# Designing a nanobody against a Filimonas LuxR family regulator

The target was a LuxR family transcriptional regulator from Filimonas, possibly just one domain of it.

Target sequence: MEKALRKQLIEEAKNKKSVMGVLSLKNTLTGKQYIEGSLNTDALVNRIRFSLKNGLLKNEALQKDWQELGESCFVFEVVHIVKRDEKLYTNYSKEIQKATTAVIAQQIISNGLLYNEL

Starting nanobody, numbered sequentially along the chain: QVQLQESGGGLVQAGGSLRLSCAASGRTFSLISMGWFRQAPGKEREFVAAVPWDDGRTYNADSVKGRFTISRDNAKNTVSLQMNSLKPEDTAVYYCAASVPGSSSNSVKFYWGQGTQVTVSS

Backbone model:
């Protein structure tokens, strides 16, 4: 064999270094949150932080508050974890989408402030 | 409209303590949170600490964690910042900030105080 299976297992182990799930970026002065799901929440944190530092985030309200209040006013937190199971057929993108929708819905029910556009 | 009045700034020796206070006043309003920012000469304004009115948690910048404690008095719409173990790099103008609901259901409005000087001498 090419160890195609071994290569696949190595890639899966690399992906397990980071938590899959739903990330919150919270403005600590207002409680306002930006909610986004990811297969790799560490990579998502890095991408969002890079975009905000460079003025590139498409969410204008979040970008504006970040510029005005500064990075240290915001907290990244994983608010829901999607665990990898042994079933190779699990569609994790759909699981994350469902979890993200549920987190957003719970914030709406509790009158939470959201950067997410509805 | 909300007005913020800071007090408690001054000159202190390194290792010393100060307590800042900020009172929010104005026409009928609901606070979402209050907090503190600071600006040293030639630097950008930076976050220091915040306390949401409904969350019970406090938030501190890493540079002041363990040294500064933010607290609130809901009855007086007042926030205080206890600053211990002060260092020369804490020298700055300290600004009180408050957030309240804006005119739409998901908007927020910020208000800023005029600032109070804190100077930490070596």
């Amino acid at each position: 064999m090419e160890k195609a299976l071994r290569k696949q297992l190595i890639e899966e182990a690399k992906n397990k270094k980071s938590v899959m799930g739903v990330l919150s970026l919270k403005n600590t002065l207002t409680g306002k949150q930006y909610i986004e799901g990811s297969l790799n929440t560490d990579a998502l944190v890095n991408r969002i932080r890079f975009s905000l530092k460079n003025g590139l985030l498409k969410n204008e309200a979040l970008q504006k508050d970040w510029q005005e209040l500064g990075e240290s006013c915001f907290v990244f937190e994983v608010v829901h974890i999607v665990k990898r199971d042994e079933k190779l057929y699990t569609n994790y993108s759909k699981e994350i989408q469902k979890a993200t929708t549920a987190v957003i819905a719970q914030q709406i029910i509790s009158n939470g402030l959201l950067y997410n556009e509805l | 409209q909300v007005q913020l009045q800071e007090s408690g700034g001054g000159l202190v020796q390194a290792g010393g303590s100060l307590r800042l206070s900020c009172a929010a006043s104005g026409r009928t309003f609901s606070l979402i949170s209050m907090g503190w920012f600071r600006q040293a000469p030639g630097k950008e304004r930076e976050f220091v600490a915040a306390v949401p009115w409904d969350d019970g948690r406090t938030y501190n910048a890493d540079s002041v964690k363990g040294r500064f404690t933010i607290s609130r008095d809901n009855a007086k719409n007042t926030v205080s910042l206890q600053m211990n173990s002060l260092k020369p790099e804490d020298t700055a103008v300290y600004y009180c900030a408050a957030s309240v609901p804006g005119s739409s259901s998901n908007s927020v409005k910020f208000y800023w105080g005029q600032g109070t000087q804190v100077t930490v001498s070596s």

All structures and outcomes here were computed, and none was measured.

## Round 1: N106Y+V108A

As far as binding the target goes, N106Y+V108A was predicted to be strongly detrimental. In the binder's CDR3, Asn106 had hydrogen-bonded through its backbone to target Lys32 and through its side chain to the backbone of target Leu114, while Val108 rested against target Thr30. The variant could not be placed reliably, so its contacts were unknown. The starting design remained the current lead.

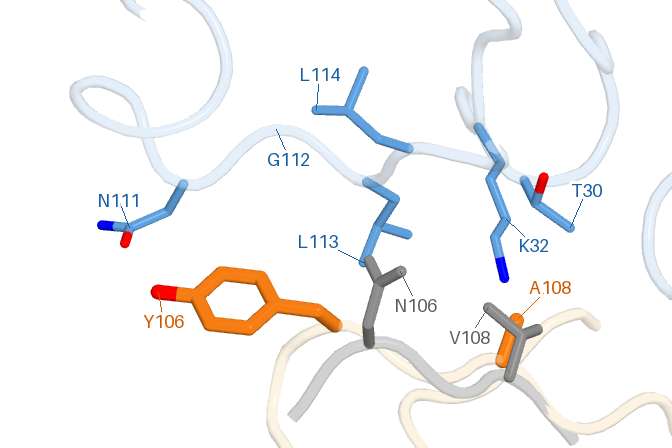
N106Y+V108A overlaid on the earlier pose near target Thr30, Lys32 and Leu114, with old side chains gray, new ones orange and target residues blue. Only one of the repeated predictions is pictured each time, with dashes for its possible hydrogen bonds; the text follows the consensus of the predictions, so the two can differ.

## Round 2: A50L+S99Y

Grafting A50L+S99Y onto the current lead loosened its predicted grip, and left no trustworthy pose. Binder Ala50 in CDR2 had touched target Leu29, and binder Ser99 in CDR3 had hydrogen-bonded to that leucine's backbone. Enlarging both may have crowded the space Leu29 occupied.

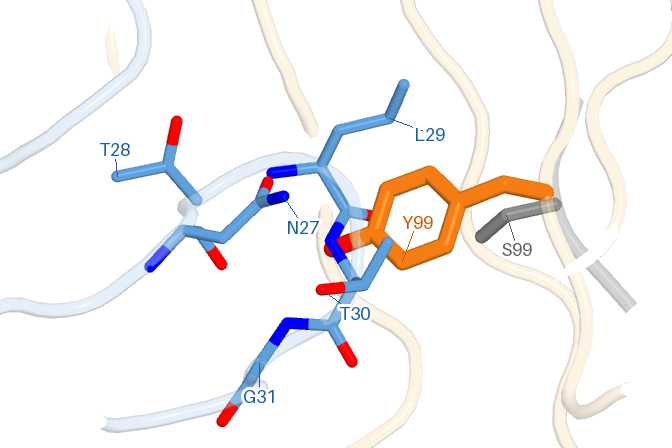
S99Y overlaid on the earlier pose beside target Asn27 through Gly31.

## Round 3: S33R+Y59L

Relative to the current lead, S33R+Y59L made a much poorer predicted binder, with an uncertain placement. Binder Ser33 in CDR1 had touched target Leu29 and hydrogen-bonded to its backbone. Binder Tyr59 in CDR2 had lain against target Thr28 and hydrogen-bonded to target Lys26. Leucine lacks tyrosine's hydroxyl and flat ring, but either change could have caused the loss.

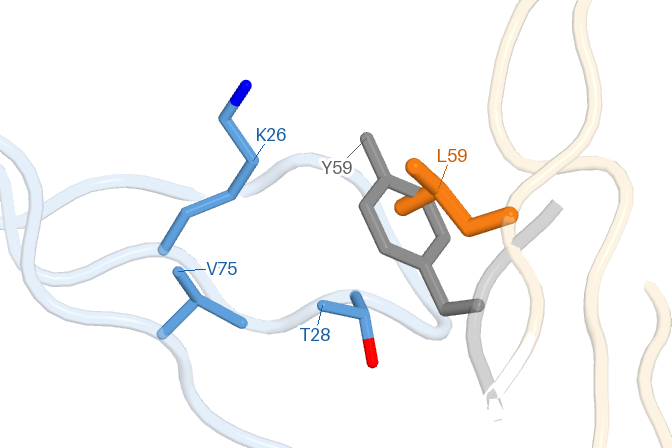
Y59L with target Lys26, Thr28 and Val75.

## Round 4: D55R+S99D

The model estimated that D55R+S99D greatly diminished binding, and it found no convincing pose. Binder Asp55 in CDR2 had formed a salt bridge with target Lys26, which arginine would be expected to repel. Aspartate at binder position 99, meanwhile, normally cannot donate a side-chain hydrogen bond as serine can.

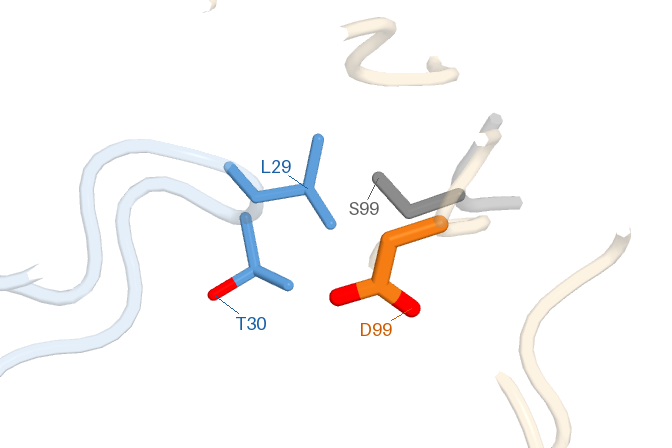
S99D overlaid on the earlier pose near target Leu29 and Thr30.

## Round 5: G35N+N106S

For predicted binding, G35N+N106S was very harmful, and the complex became uncertain. Binder Gly35 in CDR1 had only grazed target Leu29, though there may have been little room for a side chain. Serine at binder position 106 was polar but perhaps too short to reach target Leu114.

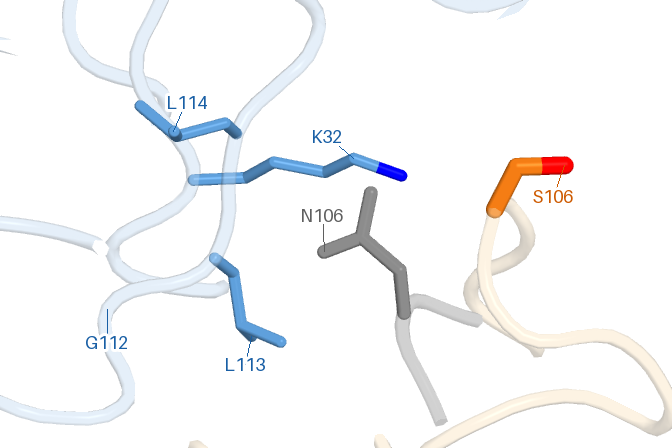
N106S overlaid on the earlier pose near target Lys32 and Leu114.

## Round 6: D55Q+S99T

Adding D55Q+S99T to the current lead weakened its predicted hold. Glutamine removed the binder's charge pairing with target Lys26, while threonine kept a hydroxyl but added a methyl group near target Leu29. Without a dependable pose, it was unclear which mattered.

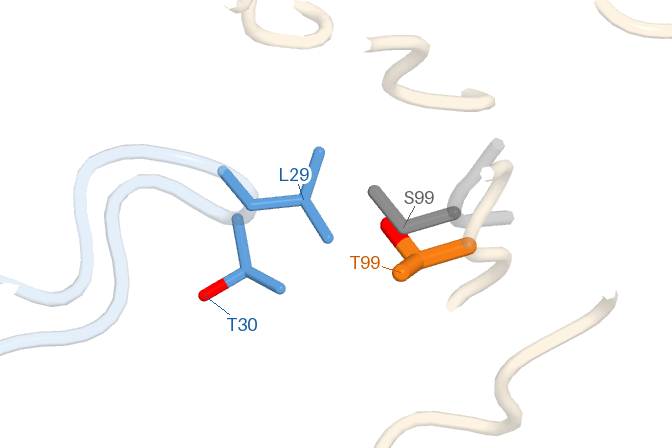
S99T with target Leu29 and Thr30.

## Round 7: M34F+A50M

Compared with the current lead, M34F+A50M gave a far worse predicted binder that could not be positioned with confidence. Binder Met34 in CDR1 had just brushed target Leu29, and binder Ala50 had sat against it. As in round 2, a larger residue at position 50 may have crowded Leu29, although the phenylalanine could also have disturbed the nanobody's core.

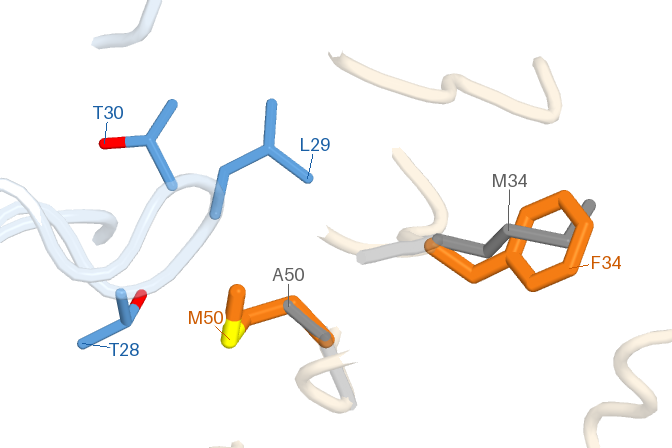
M34F+A50M overlaid on the earlier pose beside target Thr28, Leu29 and Thr30.

## Round 8: S33M+F110R

By the model's estimate, S33M+F110R sharply reduced binding, and no reliable pose emerged. Binder Phe110 in CDR3 had covered target Leu29, Thr30 and Leu69, a largely nonpolar patch that probably suited a charged arginine poorly. Methionine also removed the hydroxyl with which binder Ser33 had held the Leu29 backbone.

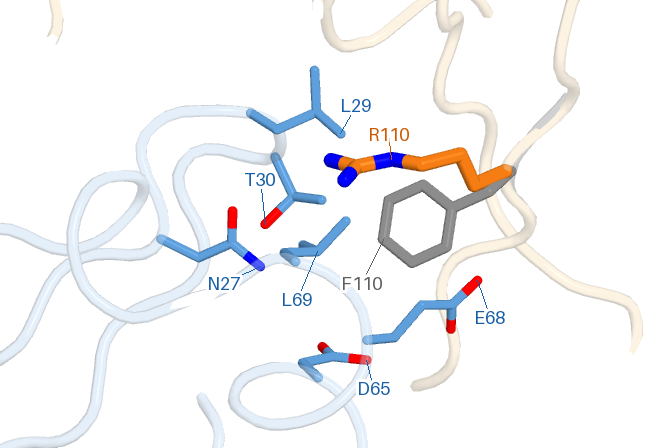
F110R overlaid on the earlier pose near target Leu29, Thr30, Glu68 and Leu69.

## Round 9: N106W+V108L

In terms of predicted binding, N106W+V108L was highly unfavorable, leaving the placement unresolved. Both binder side chains grew, one beside target Lys32 and Leu114 and the other against target Thr30. Any added hydrophobic surface apparently did not compensate for replacing asparagine's amide.

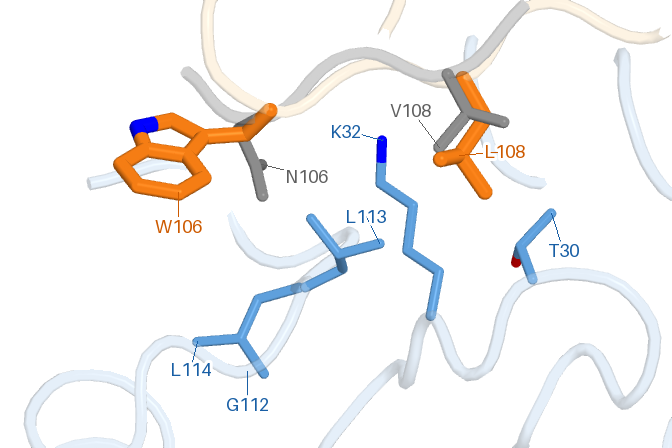
N106W+V108L overlaid on the earlier pose near target Thr30, Lys32 and Leu114.

## Round 10: N106M+V108S

Grafting N106M+V108S onto the current lead greatly loosened its modelled grip, again without a credible pose. Methionine could not reproduce binder Asn106's side-chain bond to target Leu114, and serine offered target Thr30 less nonpolar surface than valine had.

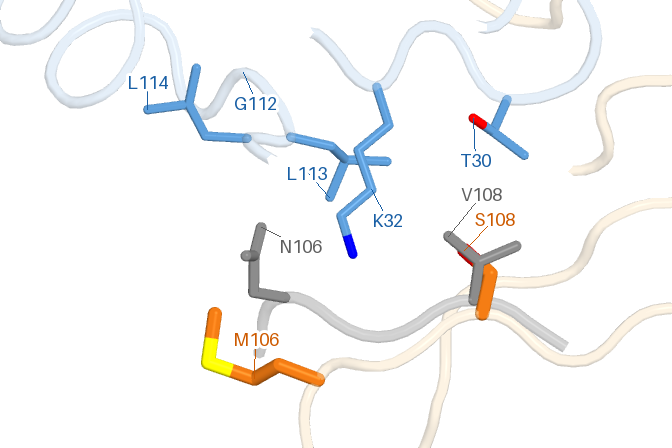
N106M+V108S overlaid on the earlier pose near target Thr30, Lys32 and Leu114.

## Round 11: S99Q+N106L

Relative to the current lead, S99Q+N106L produced a much weaker predicted binder with no settled position. The pair replaced two binder side chains that had hydrogen-bonded to the target backbone, at Leu29 and Leu114. Such bonds demand precise geometry, so glutamine was perhaps too long, while leucine had no polar group at all.

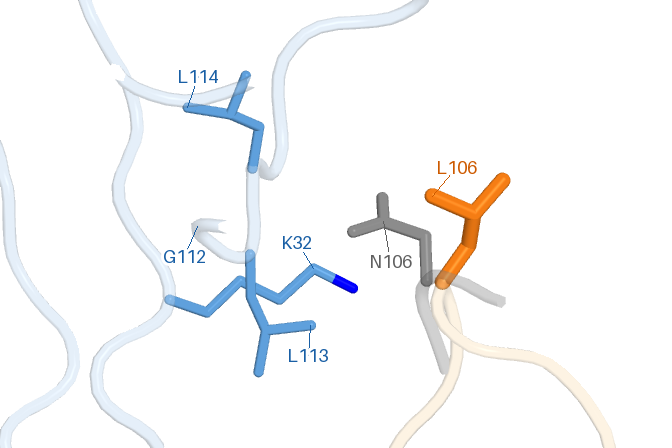
N106L overlaid on the earlier pose near target Lys32 and Leu114.

## Round 12: S33R+V108A

The model estimated that S33R+V108A boosted binding, and the variant became the current lead. Where binder Ser33 had engaged target Leu29, Arg33 lay against target Thr30 and hydrogen-bonded to its backbone. Binder Ala108 made no consistent contact, giving up valine's hold on Thr30.

The binder's framework also gained contacts along a target helix: Phe37 met Cys73, Arg45 bonded to the Glu68 backbone, and the Phe47 backbone bonded to Ser72. In exchange, binder Ile32 lost its packing on target Thr30, and binder Phe37 and Ser99 lost their packing and hydrogen bond, respectively, with target Leu29.

Both changes had appeared in unfavorable pairs earlier. That cast suspicion on their former partners, Y59L and N106Y, without showing which change helped here.

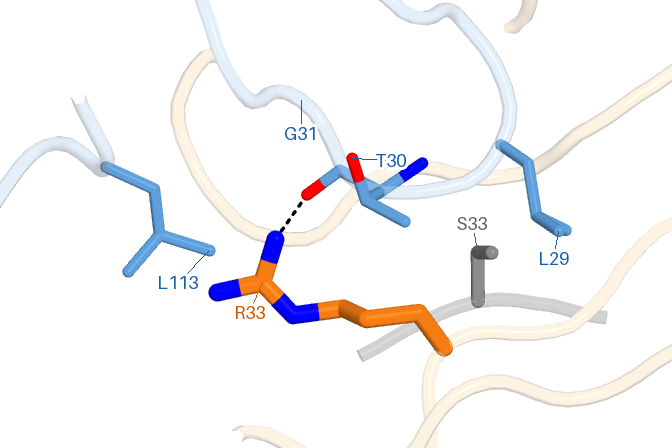
S33R with target Leu29, Thr30, Gly31 and Leu113.

## Round 13: L31I+F110I

As far as predicted binding goes, L31I+F110I was strongly beneficial, and it was carried into the current lead. Binder position 31 in CDR1 had no stable target contact before or after. Binder Phe110 had by now been touching target Leu29, Asp65, Glu68 and Leu69, whereas Ile110 kept only the two leucines.

The pose shifted. Binder Arg33 and Phe37 came to rest on target Leu29, and binder Tyr59 reached target Val75. The previous round's Arg33 and Arg45 hydrogen bonds disappeared, as did Phe37's contact with target Cys73. A smaller hydrophobic residue at position 110 may have let the binder settle around Leu29, though an indirect contribution from L31I could not be excluded.

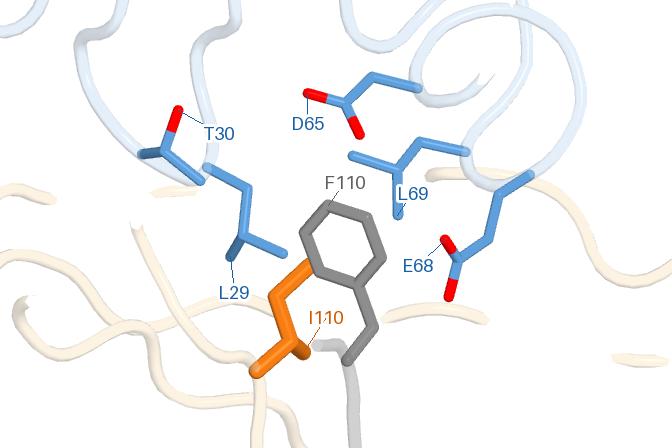
F110I with target Leu29, Thr30, Asp65, Glu68 and Leu69.

## Round 14: P52K+V100L

Adding P52K+V100L to the current lead improved its predicted grip, so both changes were kept. Neither binder position 52 in CDR2 nor position 100 in CDR3 touched the target consistently, before or after. The contacts did not explain this gain.

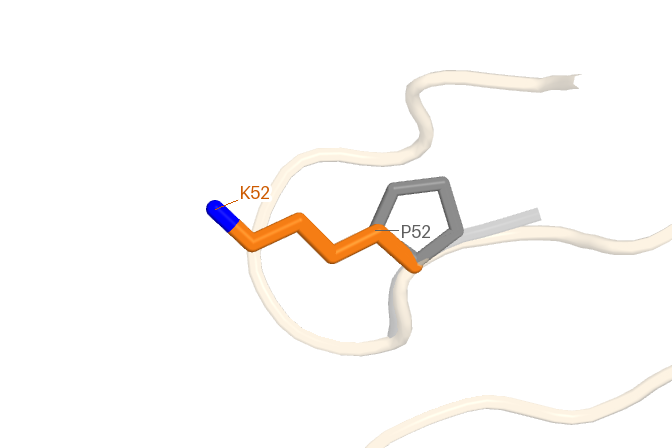
P52K, with no target residue close enough to be drawn.

## Round 15: R33G+N106D

Relative to the current lead, R33G+N106D made a far poorer predicted binder. Binder Arg33 had stretched across target Leu29, Thr30 and Gly31 and hydrogen-bonded to the target Thr28 backbone, despite lying near the like charge of target Lys26. Glycine kept only a glancing contact with Leu29.

Binder Asp106 preserved the backbone bond to target Lys32 but lost the bond to target Leu114. Aspartate resembles asparagine in shape but lacks its amide donor, which plausibly explained that lost bond.

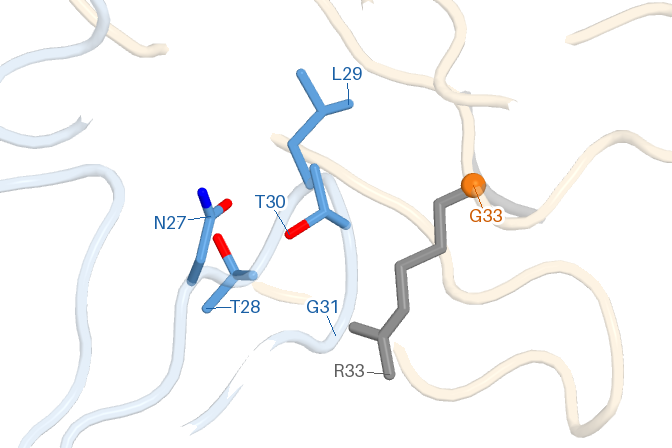
R33G beside target Asn27 through Gly31.

## Round 16: I32L+R33W

The model estimated that I32L+R33W severely diminished binding, and it offered no firm pose. Binder Ile32 in CDR1 had only skimmed target Thr30 and Leu113, while Arg33 had made the broad contacts just described. A rigid tryptophan probably could not follow the target loop as arginine had, though I32L may have contributed. The current lead stood.

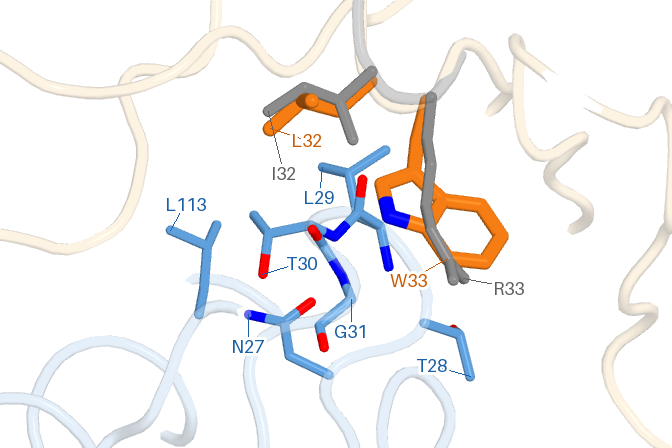
I32L+R33W overlaid on the earlier pose near target Asn27 through Gly31 and Leu113.

## The final design and what the target wants

The best design came from round 14 and carried L31I+S33R+P52K+V100L+V108A+F110I. It was predicted to bind far better than the start, with a confidently modelled interface.

Final sequence: QVQLQESGGGLVQAGGSLRLSCAASGRTFSIIRMGWFRQAPGKEREFVAAVKWDDGRTYNADSVKGRFTISRDNAKNTVSLQMNSLKPEDTAVYYCAASLPGSSSNSAKIYWGQGTQVTVSS

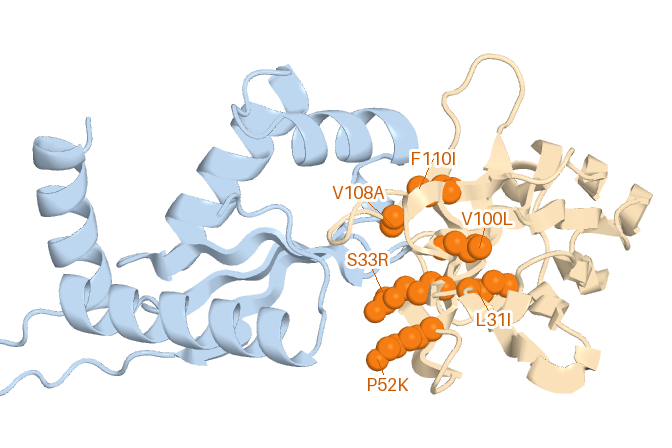
The final complex, with the target pale blue, the binder pale orange and side chains differing from the start as orange spheres.

The predictions favored a nonpolar surface around target Leu29 and Leu69. Binder Phe37 and Ile110 touched both, Ala97 met Leu29, and Trp112 met Leu69. Binder Phe47 extended the interface to target Ser72 and Cys73, Tyr59 covered target Thr28 and Val75, and Ala108 ended up against target Thr30.

They also favored well-fitted hydrogen bonds to the target backbone: a long, flexible Arg33 reaching Thr28, a small Ser99 whose bond to Leu29 had returned, and the Asn106 amide reaching Leu114.

The predictions argued against replacing binder Ser99 or Asn106, adding bulk at position 50, putting a charge at 110, or exchanging Arg33 for glycine or tryptophan. Because every change was tested in a pair, these preferences remained inferences.